Interviewer: The target is a DUF3939 domain-containing protein from Bacillales: MLFKRIKKEPDPRLITVTLPEVKQAVRQFEKDMPAAINRTVLMKDDKSIDLSRLARYLGGKTEQKFYMSRETFEIFEEAEKDIPYFLDMVQLAVDNYISDTGKLPLREEASLPEVHYHLLSSQRYLKETPPFPLYITADELMLTHRAEHFK

The starting design is a 65-residue minibinder: MSSEDEAEMMRILRFTRRVAKRKGITDPSTITEIALNVAKDKNVPPEKRPEFLAKIMKILERRRQ

Folding the sequences together gives this model.
């Protein structure tokens, strides 16, 4: 009897997903977990989301990459991966400044609650300045890059 | 507790509050479980966790009053 080579079953078909679809998959994953489990358990060390754990919610596998901010929990496309990088760095700097001083590190005459990067860097809370503004929200002082949050 | 330990405890507290706020969780037992999970994720040694949690929950109780 000849040993027939077992043909590898095709992997689940690679699919293309959108940012809204990934956000919904993460919401459903979180709903299926115990209440104390936060969506950040899906993050890899490089801030990318482990999409293999979302395959049943997405309907397949993808080679696309999506990223999450560990500090604000927001999800981003690969082209925007600098945003969660700076959200996490600046959130830590802001939190430490508030803890030490009791004050919010805001730009003095800005119309929105914009983080004062020079204040933070001059006092060694922040090592790198984002190339875009970040704002402090009323939601437990979590940062956002979206000015429209305040409309 | 060292100043480094206090800073780590405060990071756990902030993260715990943010998770609880986003998920709409107000139950103290569940919030304690969130804080424990955060401490584990941040590699707080097991022997330090009870003290961190006790202080975190004491701070959270004071702020509710």
């Amino acid at each position: 009897m000849l040993f027939k080579r077992i043909k590898k079953e095709p992997d689940p078909r690679l699919i293309t997903v959108t940012l809204p679809e990934v956000k919904q998959a993460v919401r459903q994953f979180e709903k299926d977990m115990p209440a104390a489990i936060n969506r950040t358990v899906l993050m890899k060390d490089d801030k990318s989301i482990d999409l293999s754990r979302l395959a049943r919610y997405l309907g397949g596998k993808t080679e696309q990459k999506f990223y999450m901010s560990r500090e604000t929990f927001e999800i981003f496309e690969e082209a925007e991966k600098d945003i969660p990088y700076f959200l996490d760095m600046v959130q830590l700097a802001v939190d430490n400044y508030i803890s030490d001083t009791g004050k919010l590190p805001l730009r003095e005459e800005a119309s929105l609650p914009e983080v004062h990067y020079h204040l933070l860097s001059s006092q060694r809370y922040l090592k790198e300045t984002p190339p875009f503004p970040l704002y402090i929200t009323a939601d437990e002082l979590m940062l956002t890059h979206r000015a429209e949050h305040f409309k | 507790m060292s100043s480094e330990d206090e800073a780590e405890m405060m990071r756990i507290l902030r993260f715990t509050r943010r998770v609880a706020k986003r998920k709409g969780i107000t139950d103290p037992s569940t919030i304690t479980e969130i804080a424990l999970n955060v401490a584990k994720d941040k590699n707080v040694p097991p022997e330090k966790r009870p003290e961190f949690l006790a202080k975190i929950m004491k701070i959270l109780e004071r702020r509710r009053q």

Where do they meet?

Designer: Binder helix 1 lies across target F73 and M142, among the acidic D95, D139 and E140. Helix 2 meets the target loop around A36. All structures and binding effects here are computed, with nothing measured.

Interviewer: How does R14E+E33D alter the interaction?

Designer: It is predicted to diminish, so the start remains the parent, our best design so far. Binder position 14 trades a salt bridge with target D95 for likely repulsion from E140, while the shorter binder D33 hardly reaches target A36.

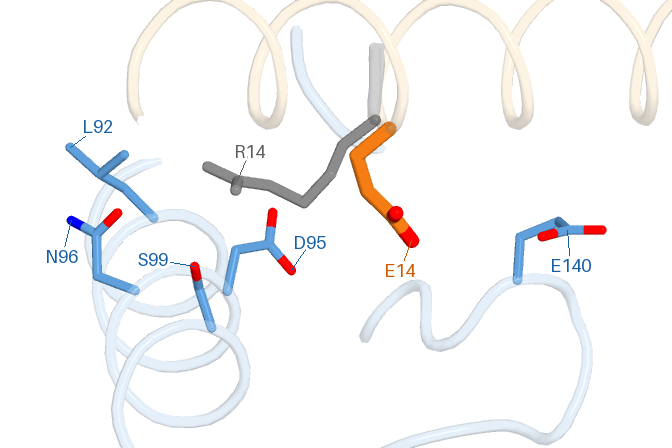
R14E near target D95 and E140, with the old side chain gray, the new one orange and target residues blue. Each close-up shows one of several predicted models, with close polar atoms joined by dashes; the text counts only contacts that most of the models share.

Interviewer: What happens with F15D+I34L?

Designer: Predicted binding is roughly unchanged, and the parent stays. Binder D15 still touches target F73 but sits near the like-charged E71, and binder L34 keeps the contact with target A36. New hydrogen bonds from binder S3 may offset losses at binder R18.

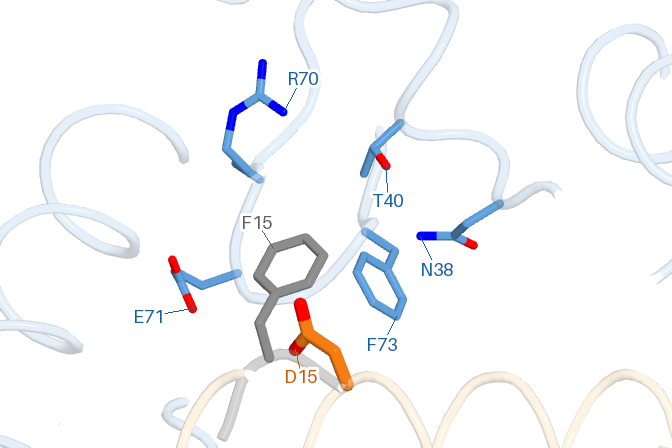
F15D near target R70, E71 and F73.

Interviewer: How does R17K+R18H change binding?

Designer: It boosts modelled binding and becomes the parent. Binder K17 preserves the salt bridge to target E140. Binder H18 rests on target F73 and M142, giving up arginine's bonds to D95 and E140. The pose shifts and binder S3 meets target S99 and D100, so the gain may come from the overall fit.

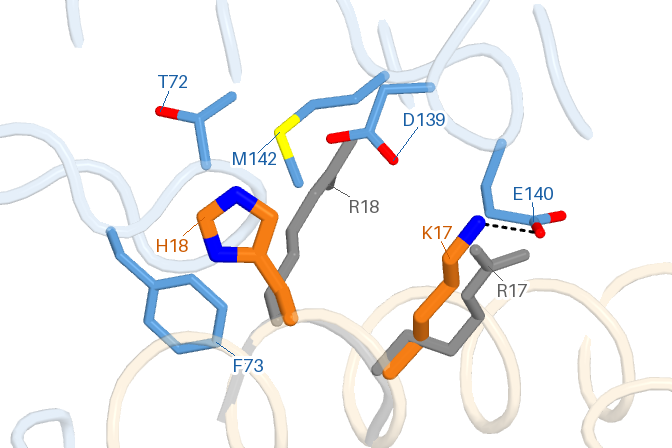
R17K+R18H near target F73, E140 and M142, with the old binder laid onto the new pose.

Interviewer: Which way does R22Q+E33M shift affinity?

Designer: Sharply downward, in the prediction. Binder R22 lies against target R39 despite their like charges, whereas glutamine only grazes it. Binder position 33 is peripheral either way, so the lost packing may be responsible.

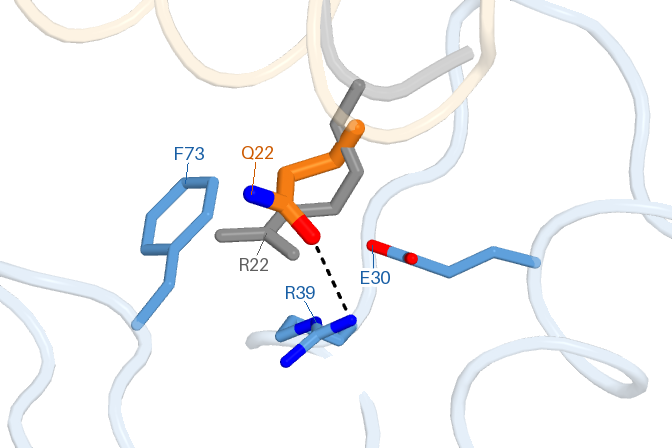
R22Q near target E30 and R39.

Interviewer: What would you expect from S3E+R22M?

Designer: Much weaker predicted binding. Binder position 3 swaps a hydrogen bond with target D100 for a negative charge beside it. Binder M22, like glutamine before it, scarcely reaches target R39.

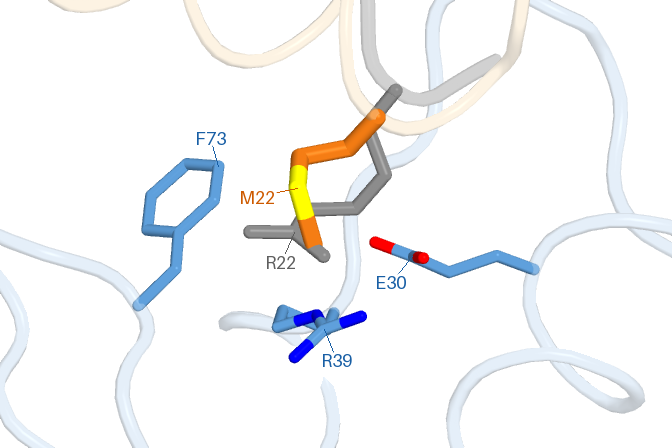
R22M near target E30 and R39.

Interviewer: Is R11K+R14L worth keeping?

Designer: No, computed binding declines steeply. In the parent, both binder arginines form salt bridges with target D95, and R14 also bonds to target E71 and the E140 backbone. Leucine cannot make those side-chain bonds, though the variant has no reliable placement to inspect.

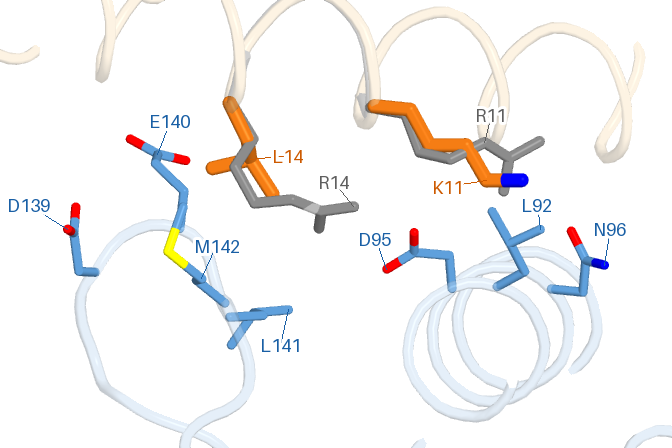
R11K+R14L near target D95 and E140, laid onto the earlier design's pose.

Interviewer: How does R11H+R14E alter the interaction?

Designer: It is greatly diminished in the model, and the binder's position is again uncertain. Histidine is shorter and mostly neutral, and glutamate reverses the charge, so both plausibly suit target D95 less well than arginine does.

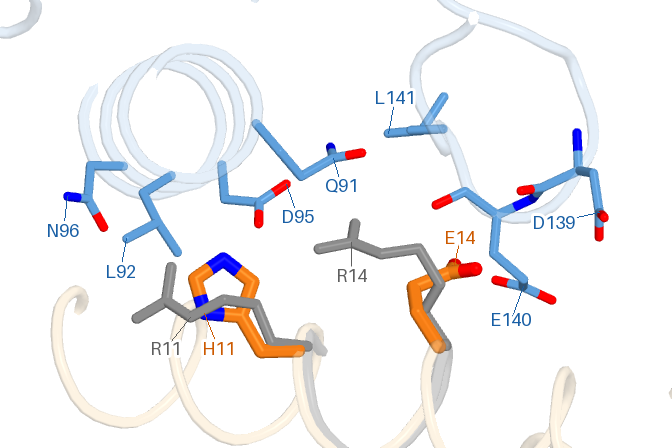
R11H+R14E near target D95 and E140, laid onto the earlier design's pose.

Interviewer: What happens if we go with F15Y+K23W?

Designer: Predicted binding gets much weaker. Binder Y15 adds hydrogen bonds to target N38 and T40. However, binder K23 bonds to the backbone of target E30, P34, A35 and I37, while tryptophan merely leans on E30 and K31. That loss may outweigh the new bonds.

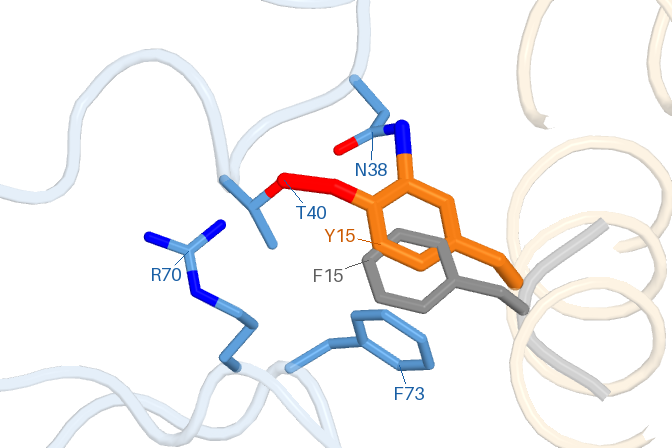
F15Y near target N38, T40 and F73.

Interviewer: How does E6Q+K23A change binding?

Designer: It severely erodes modelled binding. Either residue at binder position 6 only brushes target S99, while binder A23 has no lasting contact. This again suggests that lysine's amino group matters, donating hydrogen bonds to the target loop's carbonyls.

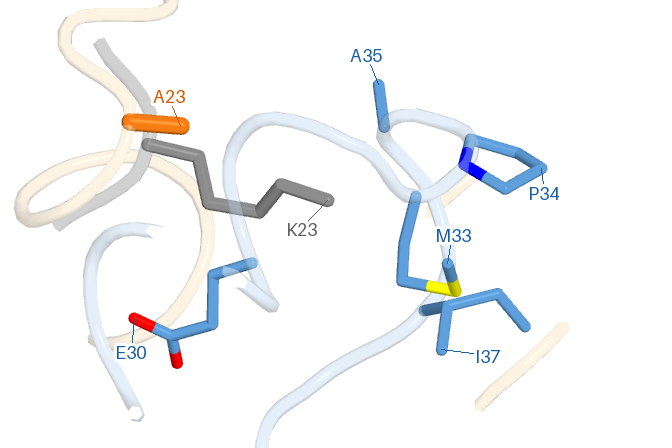
K23A near target E30, P34, A35 and I37.

Interviewer: In which direction does E6D+K42L move affinity?

Designer: Downward, by prediction. Binder position 6 stays marginal beside target S99, but binder K42 has a salt bridge with target E71 that leucine replaces with no stable contact. That seems the likelier cause.

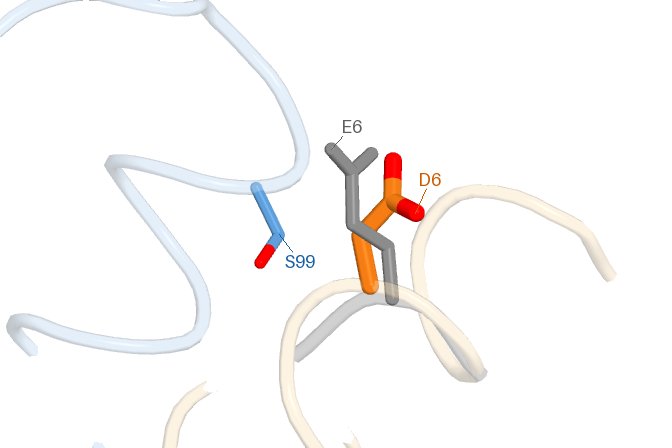
E6D near target S99.

Interviewer: What should K17Y+H18L do to binding strength?

Designer: I expect it to weaken greatly. Binder Y17 exchanges the salt bridge with target E140 for a hydrogen bond to D139. Binder L18 still touches target F73 and M142, but the pose moves and binder S3 loses its hold on target S99 and D100. The trial cannot separate the two mutations.

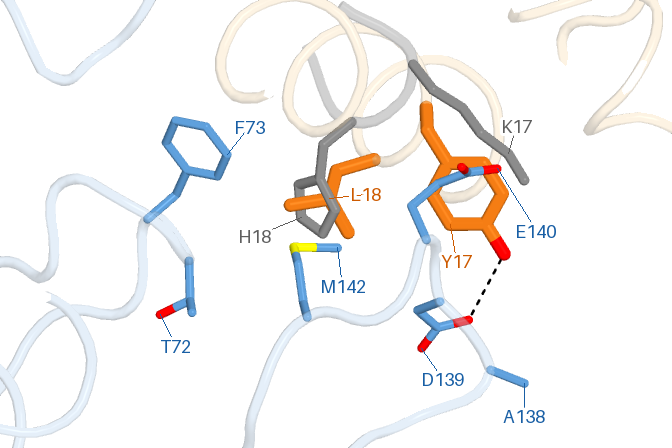
K17Y+H18L near target F73, D139, E140 and M142.

Interviewer: Would L13I+F15Y be worth adopting?

Designer: No, predicted binding declines. Binder I13, branched closer to the backbone, loses most of leucine's contact with target E140. Binder Y15 keeps target F73 and hydrogen-bonds to E71, but leaves T40 and R70. An added hydrogen bond need not mean a net gain.

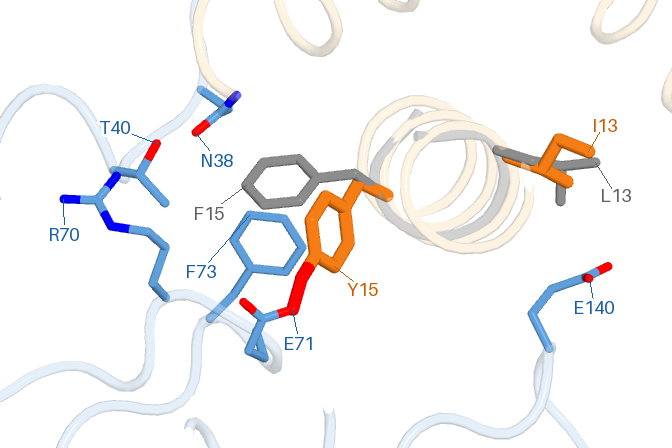
L13I+F15Y near target E71, F73 and E140.

Interviewer: How does F15L+V19T alter the interaction?

Designer: The modelled interaction is enhanced, and this becomes the parent. Binder L15 keeps target T40 and F73 and exchanges R70 for N38. Binder T19 stays on target N38 but leaves F73. A smaller hydrophobe with a polar neighbour may suit this partly polar patch, though neither mutation is tested alone. Binder S3 also gains hydrogen bonds to target S99.

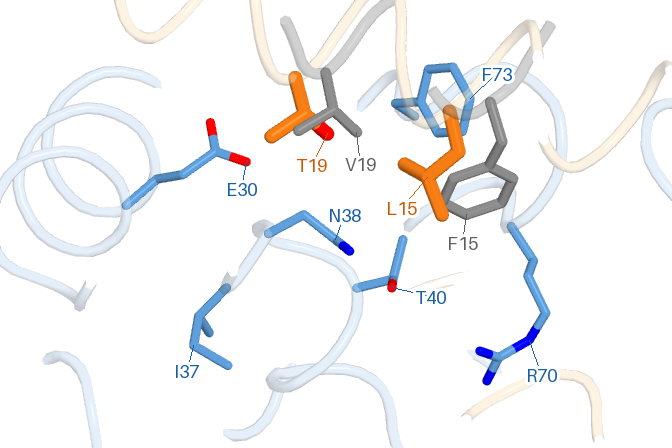
F15L+V19T near target N38, T40 and F73.

Interviewer: What happens with K23R+R63E?

Designer: Computed binding gets weaker. Binder R23 retains the charge, but of lysine's backbone bonds it keeps only the one to target E30, suggesting that shape matters too. Binder position 63 turns a salt bridge with target E140 into likely repulsion.

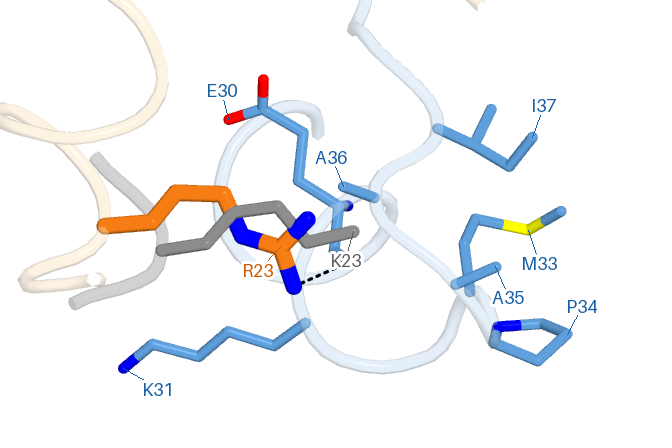
K23R near target E30, P34, A35 and I37.

Interviewer: How does R14S+V38Y change binding?

Designer: It badly erodes predicted binding, leaving no dependable pose. Serine is probably too short to bridge target D95 and the E140 backbone as binder R14 does. Binder V38 only skims target N38, and tyrosine's effect there is unclear.

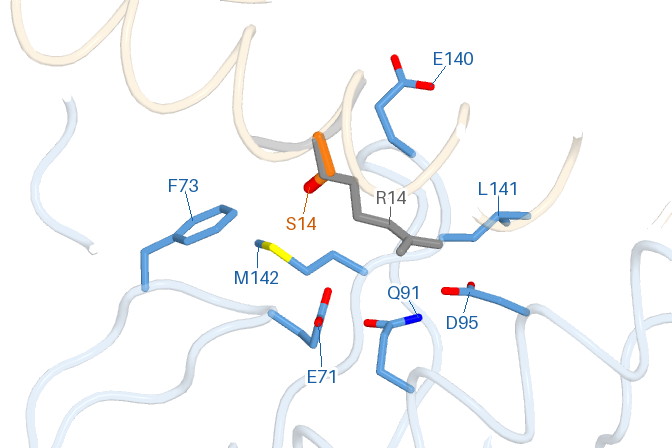
R14S near target D95 and E140, laid onto the earlier design's pose.

Interviewer: Which way does H18S+R62A shift affinity?

Designer: Neither way; predicted affinity is about the same, so the parent stays. Binder S18 keeps target F73 but loses M142 and a hydrogen bond to D139, perhaps offset by new contacts from binder R11. Binder position 62 has no regular partner before or after.

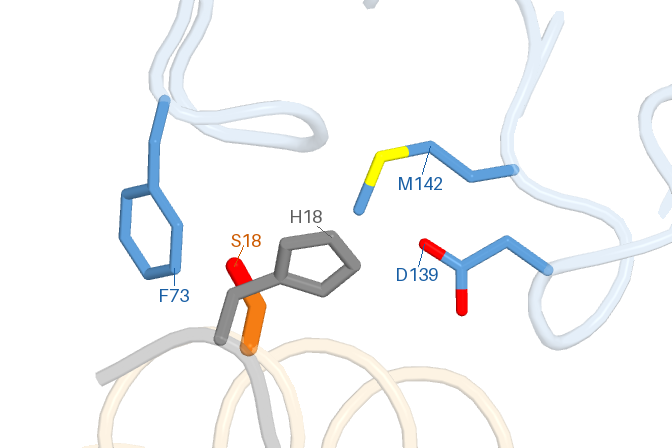
H18S near target F73, D139 and M142.

Interviewer: What would you expect R14S+T19M to do?

Designer: Greatly weaken predicted binding. The arginine that pairs with target D95 is removed, and a longer side chain replaces binder T19 beside target N38. The new contacts are uncertain because the binder cannot be placed reliably, but R14S is the recurring suspect.

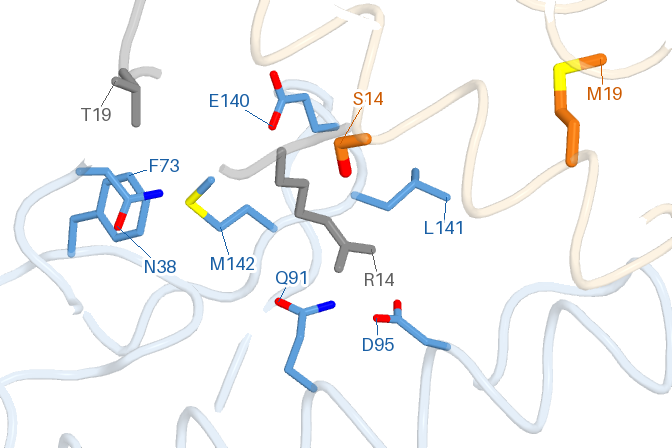
R14S+T19M near target N38, D95 and E140.

Interviewer: Which design comes out best overall?

Designer: The one carrying F15L+R17K+R18H+V19T, predicted to bind far better than the start, with a confidently modelled interface: MSSEDEAEMMRILRLTKHTAKRKGITDPSTITEIALNVAKDKNVPPEKRPEFLAKIMKILERRRQ

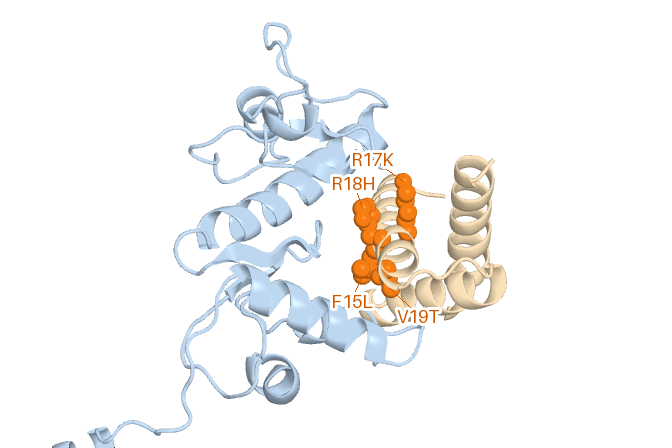
The final complex, with the target pale blue, the binder pale orange and side chains that differ from the start as orange spheres.

Interviewer: What does this target want from a binder?

Designer: The predictions favor positive side chains facing its acids: binder R11 and R14 at target D95, binder K17 at target D139 and E140, and binder R63 at target E140. They also favor lysine at binder position 23 for the target loop's backbone, arginine at 22 for target E30 and R39, and serine at 3 for target S99 and D100.

Around target N38 and F73, they favor binder L15 paired with T19, and a compact polar residue such as histidine or serine at binder position 18. Since mutations come in pairs, these individual preferences are inferences. The predictions argue most consistently against replacing binder R14, R22 or K23, and also against placing acids beside target D100 or E140.